# Fitting a minibinder to an Imm26 family immunity protein

This site on a Pseudomonas Imm26 family immunity protein posed a problem of mixed chemistry. Nonpolar side chains lay among loop backbone groups, hydroxyls and lysines, so a binder had to cover greasy surface while finding partners for the polar groups it buried.

Target sequence: MKAENTIKAGDYFTVPLSDGRFALCQGIWNGVNSDKKKFKNIFAFCVLSVSNDKLPSDNGSYLEFEYNKKKFKVIFSALEKISSGEWQVVGSGLLEKREFKDFYFNMAGTLYCNGDPVGVLPLDEYQRYITLAVSGYALIDKFLMQY

Starting sequence of the 74-residue minibinder: DDSDYILRIRFRLPGSGERVEYELFMARQFVKDFDQEQVRELLRNAGVIKDDRDLSLAEIRKLPQVESAELVRV

Predicted complex (target, then binder):
């Protein structure tokens, strides 16, 4: 059986950018570990650094991005480039001392913790939480190119 | 086409009638059914629909509480 590459929360991986640079990223949550079928092919990650080095440095903090006047650190993506190896897993780490040890996110008004539903949010609380919004690969490249 | 889209939905809450505008990212490169599930979940959580109906965008636009539903390319 041909093995596909996988990712788990805490794993480090690299993303090649369109300008030839690389981003070092860390997985926050993989939807395959959720009981919800709708999350099966989605994962979340943060970015540690971008550089010309094929293995950029872990500088100890997650980069912040801006899109449509909103700032964010967490990117949601399809798993396909992890599975193919284009986004190469290069190591493993822990999330215990990172910002998102317990990963809360809002999808369309339902609050999830690590992919499990924990409540329904009033509309005025939607913005309190990270919103699940899966970005396509071209948009992810655009985010990474901010650095 | 590898563009992402934003679905901008304007609707009124049942009861209060409060106008709400909400944006959902629609990843054209991903499973179409996931995008539709986000819309259904939003409308269900807001009380605009009460069941788990599989609604097209055209059907969503016809709902009484929905004032508009617009795809915006990013």

All structures and binding outcomes described here were computed, and none was measured. Each round made substitutions in the running best and was compared with it.

## The strands and the first helix

In the first round, binder aspartate 4 was changed to proline and alanine 27 to leucine. Asp4 had hydrogen-bonded to the backbone of target Gly136 and rested on Leu139, while Ala27 lay against target Val134. The pair was predicted to destabilize the complex severely. No reliable binding arrangement emerged, although a lost hydrogen bond and crowding were both plausible causes.

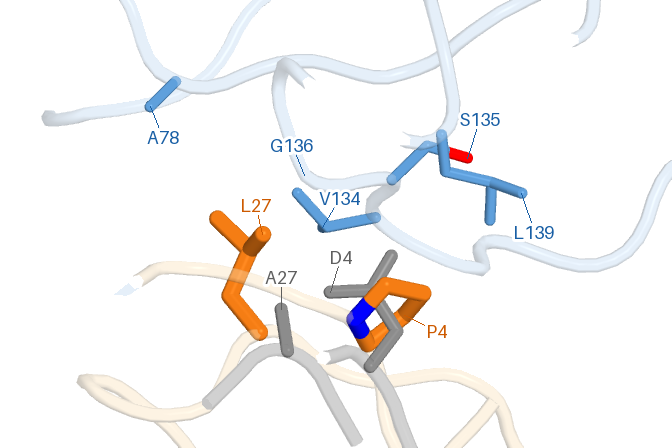
Alanine 27 to leucine and aspartate 4 to proline near target Val134, Gly136 and Leu139, with old side chains gray, new ones orange and target residues blue. The close-ups each come from a single predicted structure, whose polar contacts are dashed; the text follows the consensus of the predictions, so the two can differ.

Round 2 changed glutamate 37 to tyrosine, glutamate 41 to leucine and valine 74 to proline. Both glutamates had formed salt bridges with target Lys38, Glu41 had also hydrogen-bonded to target Thr110 and Tyr112, and Val74 had touched target Tyr67. Binding was predicted to weaken. The binder's placement was uncertain, but removing the lysine's acidic partners may have contributed.

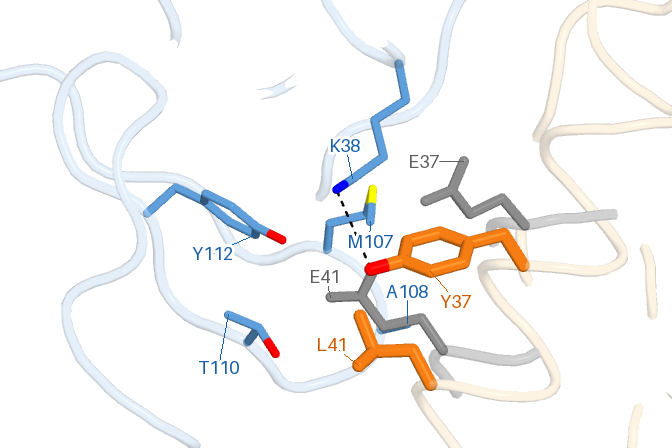
Glutamate 41 to leucine and glutamate 37 to tyrosine, with target Lys38, Thr110 and Tyr112.

Next came tyrosine 22 to lysine and leucine 42 to tryptophan. Both original residues had leaned on target Tyr126, and Leu42 also on Ala108. The combination was predicted to be very harmful. No dependable complex was obtained, perhaps because charge and bulk had entered a closely packed patch.

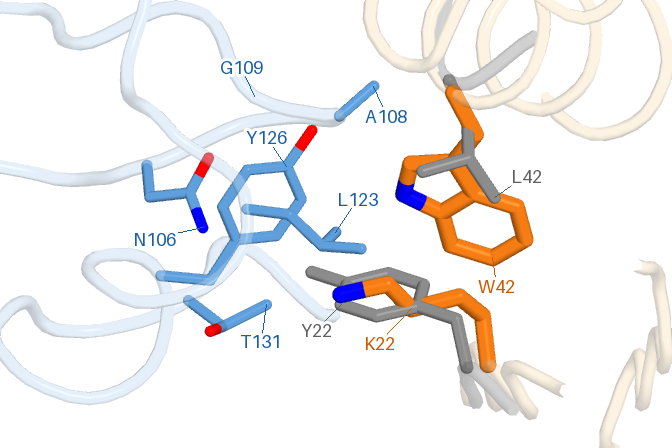
Tyrosine 22 to lysine and leucine 42 to tryptophan, with target Ala108 and Tyr126.

Round 4 changed tyrosine 22 to glutamine, at the same Tyr126 contact, and phenylalanine 25 to methionine, where the ring had met target Tyr67, Ala133 and Leu139. These substitutions were predicted to destabilize the complex. The docking was again doubtful, and neither lost ring could be singled out.

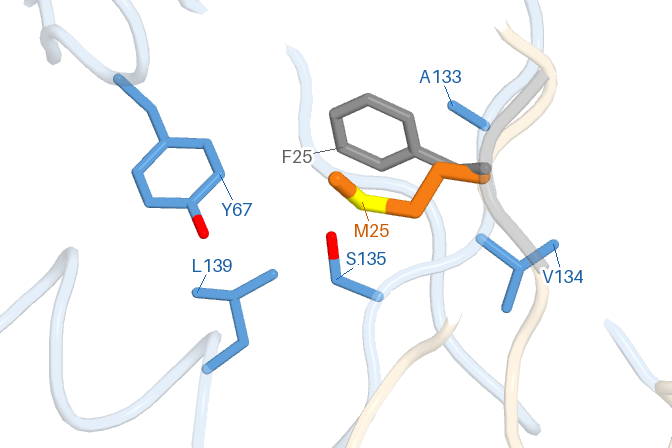
Phenylalanine 25 to methionine, with target Tyr67, Ala133 and Leu139.

## Along the helix face

Round 5 changed alanine 46, which had no consistent contact with the target, to asparagine. This was predicted to strengthen binding, and the variant became the running best. Asn46 hydrogen-bonded to target Tyr126, suggesting that a short amide could reach a polar partner unavailable to a methyl group.

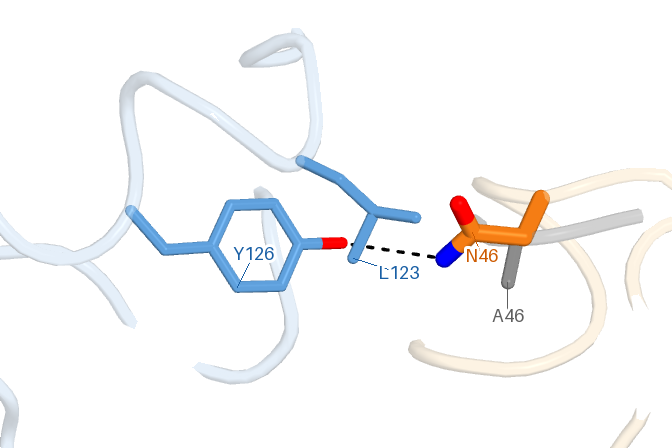
Alanine 46 to asparagine, with target Leu123 and Tyr126.

Round 6 combined methionine 26 to tyrosine, glutamine 38 to arginine and asparagine 46 to tyrosine. The old residues had, respectively, grazed target Val134, rested on Met107 and bonded to Tyr126. The set was predicted to be harmful. Tyr46 reached target Gly109, Leu123 and the Leu121 backbone, but gave up the Tyr126 bond. Binder Phe34 also left target Met107, and the new contacts apparently did not repay such losses.

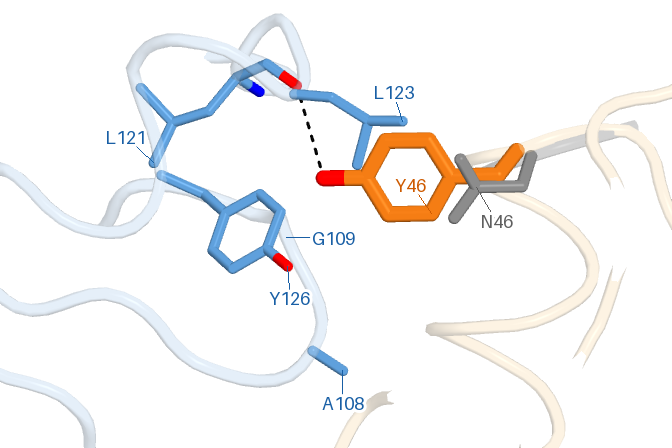
Asparagine 46 to tyrosine, with target Gly109, Leu121, Leu123 and Tyr126.

In round 7, glutamate 41 was changed to histidine, replacing the partner of target Lys38, Ala108, Thr110 and Tyr112. The model predicted weaker binding. His41 kept the Thr110 hydrogen bond and touched Met107, but lost the other partners. A carboxylate probably suited this cluster of hydrogen-bond donors better than a largely neutral ring.

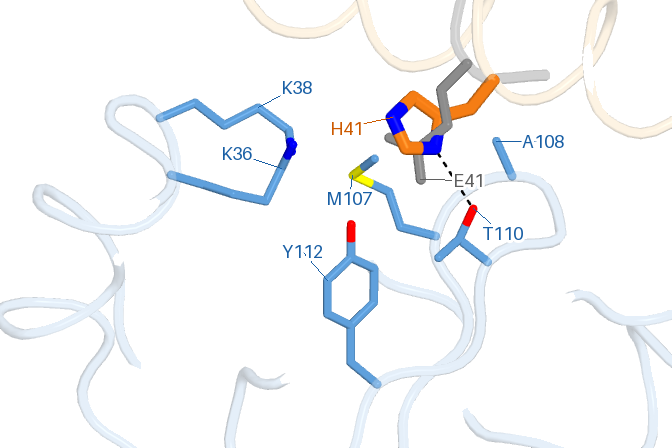
Glutamate 41 to histidine, with target Lys38, Met107, Thr110 and Tyr112.

Round 8 changed glutamate 41 to glutamine, asparagine 45 to tyrosine and asparagine 46 to alanine. Alongside the polar contacts of Glu41 and Asn46, Asn45 had hydrogen-bonded to target Thr110 and the Ala108 backbone and touched Val120. Strong destabilization was predicted. The binder found no credible placement, possibly because so much of its polar network had changed at once.

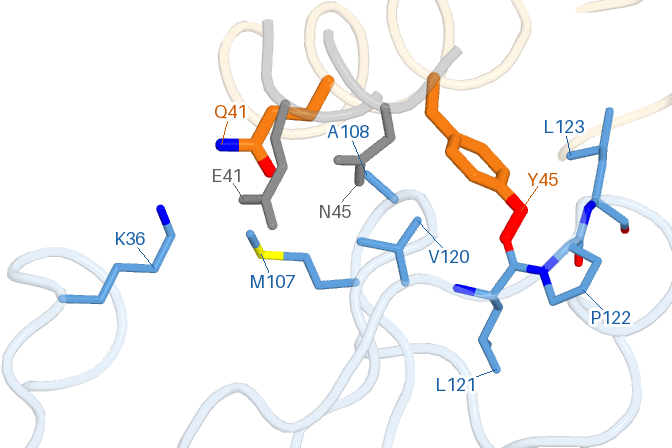
Asparagine 45 to tyrosine and glutamate 41 to glutamine, with target Ala108 and Val120.

Round 9 paired leucine 24 to isoleucine with glutamate 37 to aspartate. Leu24 had made no lasting target contact, and in the running best Glu37 merely lay against target Lys38. The pair was predicted to stabilize the complex and was carried forward. Asp37 formed a salt bridge with Lys38 as Glu41 lost its own, while Ile24 still had no steady partner. Binder Tyr22 and Phe25 gained packing on target Ala108 and Ala133, respectively, so either substitution might have improved the seating.

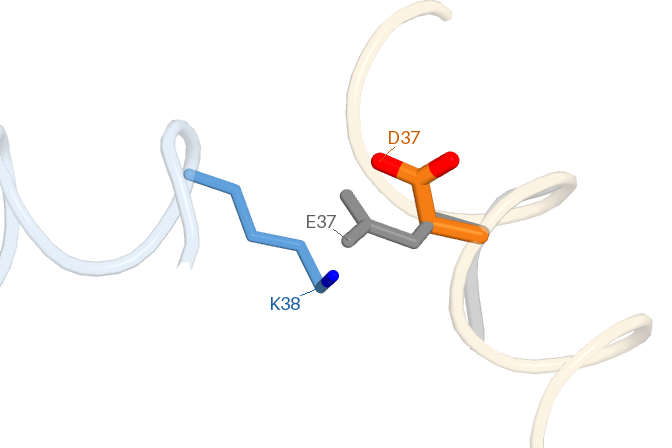
Glutamate 37 to aspartate, beside target Lys38.

## Where the second strand meets the helix

Round 10 changed tyrosine 22 to glutamine by itself. The tyrosine had packed against target Ala108 and Tyr126 and hydrogen-bonded to the Ala108 backbone. Binding was predicted to weaken greatly. Gln22 touched target Leu123 and Tyr126 but lost Ala108, and the backbone bond between binder Phe25 and target Val134 disappeared. The ring and hydroxyl seemed to hold the whole strand in position.

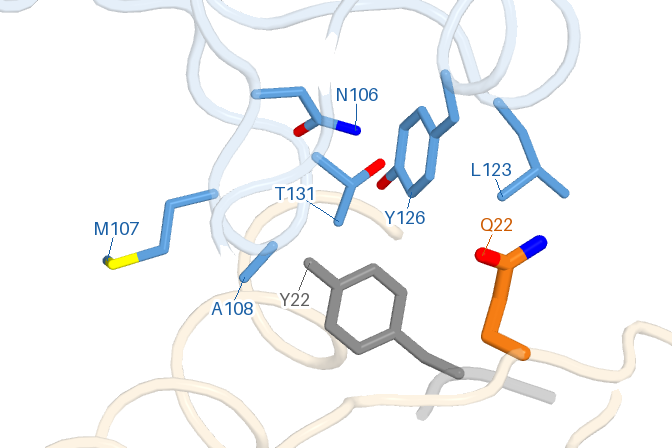
Tyrosine 22 to glutamine, with target Ala108, Leu123 and Tyr126.

Leucine 42 to isoleucine and serine 68 to phenylalanine followed. Leu42 had sat on target Ala108 and Tyr126, whereas Ser68 had no regular target contact. The prediction was a large destabilization. Ile42 kept the same partners and Phe68 gained none, so the contacts did not explain the result. Strain within the binder was one possibility.

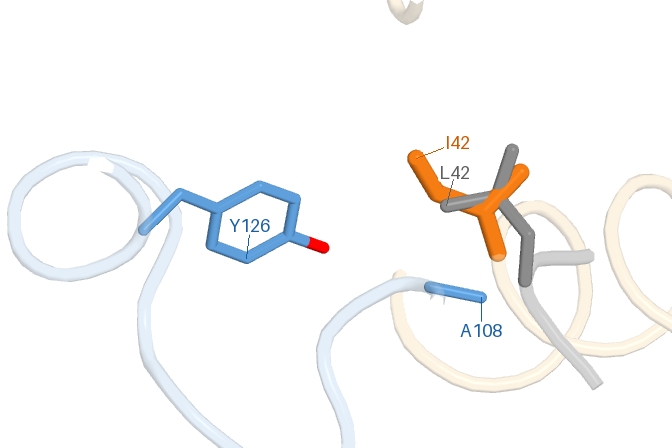
Leucine 42 to isoleucine, with target Ala108 and Tyr126.

Round 12 changed lysine 32, which did not steadily touch the target, to glutamate. The charge reversal was predicted to be harmless but no improvement, and was not retained. Glu32 likewise stayed clear of the target, although binder Glu41 regained its salt bridge with target Lys38.

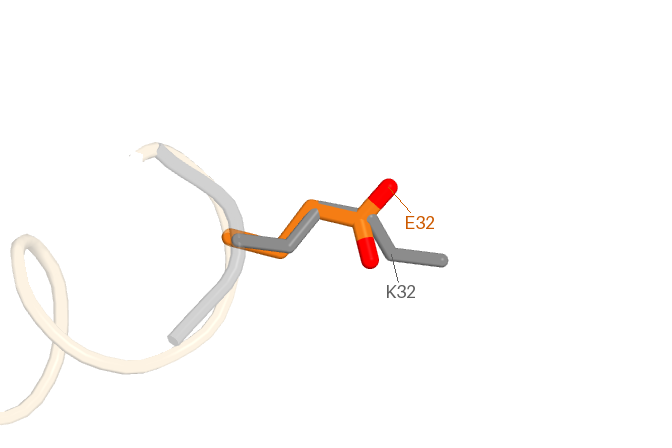
Lysine 32 to glutamate, with no target residue close enough to be drawn.

Round 13 combined alanine 27 to proline with glutamate 41 to glutamine. Ala27 had shared a backbone hydrogen bond with target Val134, and Glu41 had contacted target Ala108, Thr110 and Tyr112. Together they were predicted to be very harmful. Gln41 preserved those contacts, while Pro27 lay against target Val134, Ser135 and Gly136 without the backbone bond. Proline's lack of an amide hydrogen offered a likely reason, though the lost charge could also have mattered.

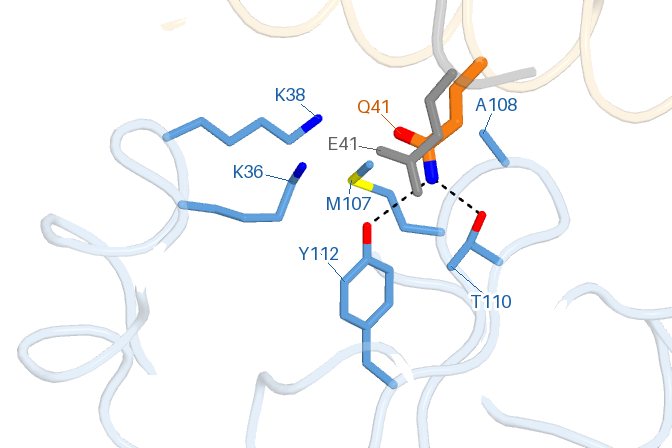
Glutamate 41 to glutamine, with target Lys38, Ala108, Thr110 and Tyr112.

## Beside the target's Val134 loop

Round 14 changed phenylalanine 25 to histidine, glutamine 38 to glycine and valine 74 to isoleucine. Phe25 had packed against target Tyr67, Ala133 and Leu139 and bonded to Val134 through its backbone. Gln38 had rested on target Met107, and Val74 had brushed Tyr67. The trio was predicted to strengthen binding and became the running best. His25 retained the Ala133 contact and backbone bond, while Gly38 and Ile74 made only glancing contacts. Binder Ile24 now reached target Met107, perhaps using room left by the glutamine, but no single substitution could be credited.

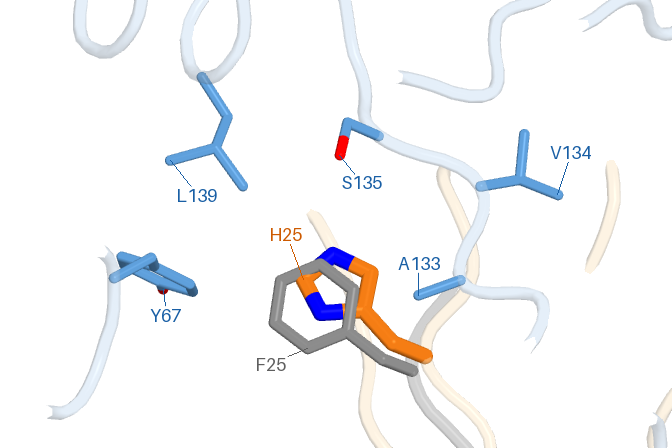
Phenylalanine 25 to histidine, with target Tyr67, Ala133, Val134 and Leu139.

Round 15 changed tyrosine 22 to glutamine and histidine 25 to leucine. Tyr22 had engaged target Ala108 and Tyr126, and His25 target Ala133 and Val134. Much weaker binding was predicted. Leu25 kept the histidine's contacts, but Gln22 held only Tyr126, and binder Ile24 left target Met107. Given round 10, losing the tyrosine probably explained much of the decline.

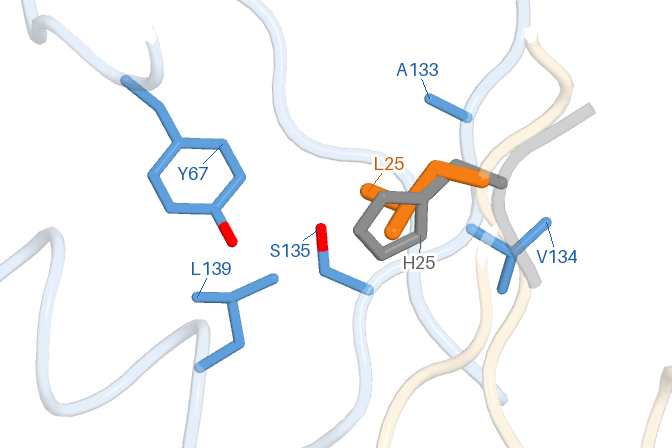
Histidine 25 to leucine, with target Ala133 and Val134.

Round 16 made the substitutions serine 3 to alanine, histidine 25 to leucine and glutamine 29 to aspartate. Ser3 had no stable target contact, His25 lay along target Ala133 and Val134, and Gln29 skimmed target Ala78. This set was predicted to destabilize the complex. Leu25 kept the backbone bond and added packing on Val134, while neither Ala3 nor Asp29 engaged the target. These small differences left the outcome unexplained.

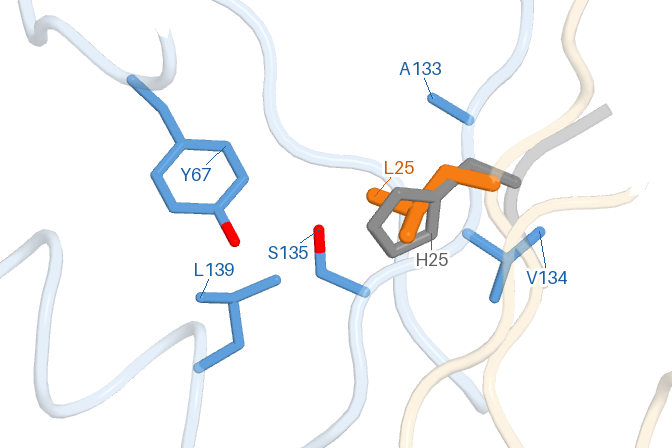
Histidine 25 to leucine, with target Ala133, Val134 and Ser135.

Round 17 changed histidine 25 to leucine, arginine 28 to proline and isoleucine 74 to valine. His25 had the same partners as before, Arg28 had no persistent one, and Ile74 grazed target Tyr67. The combination was predicted to weaken binding sharply. Pro28 touched target Gly136 and Val74 still grazed Tyr67, but Leu25 lost the backbone bond to Val134. Binder Phe34 also left target Lys38 and Phe39. Because leucine had preserved that bond in earlier rounds, distortion by the proline was a reasonable suspicion.

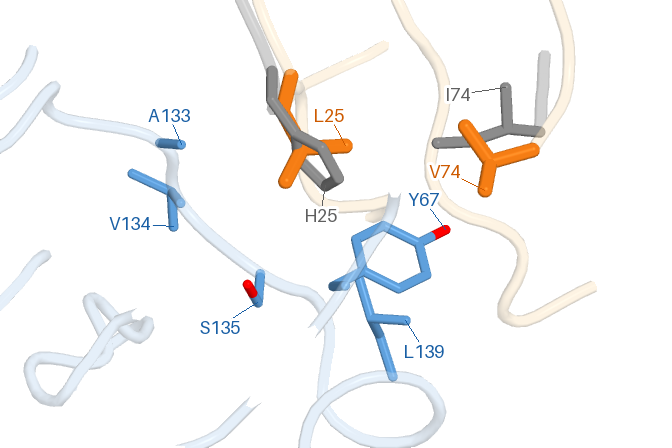
Histidine 25 to leucine and isoleucine 74 to valine, with target Tyr67, Ala133 and Val134.

## The assembled interface

The best design overall came from round 14. It carried Ile24, His25, Asp37, Gly38, Asn46 and Ile74, and was predicted to bind far more strongly than the start, with a confidently modelled interface.

Final sequence: DDSDYILRIRFRLPGSGERVEYEIHMARQFVKDFDQDGVRELLRNNGVIKDDRDLSLAEIRKLPQVESAELVRI

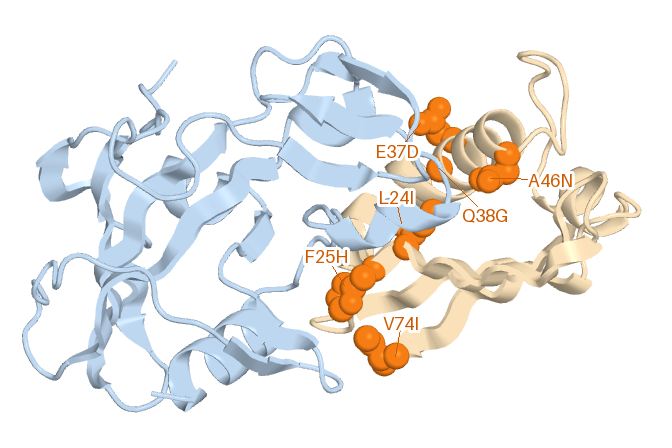
The final complex, with the target pale blue, the binder pale orange and side chains that differ from the start as orange spheres.

The predictions favored tyrosine at binder position 22, against target Ala108 and Tyr126, with Leu42 packed on the same residues. Along the helix, they favored acids at positions 37 and 41 facing target Lys38, with Glu41 also bonding to target Thr110 and Tyr112. Short amides suited positions 45 and 46, reaching the target's Ala108 backbone, Thr110 and Tyr126.

The favored design also paired the backbone at positions 25 and 27 with target Val134 and set Ile24, opposite a small residue 38, on target Met107. Binder Phe30 and Phe34 supplied further packing but were never varied.

The clearest substitutions to avoid were glutamine at 22 and histidine at 41, each predicted to be harmful alone. Proline at 27 or 28, leucine at 25, tryptophan or isoleucine at 42, and tyrosine at 45 or 46 were disfavored only in combinations, so those warnings were less certain.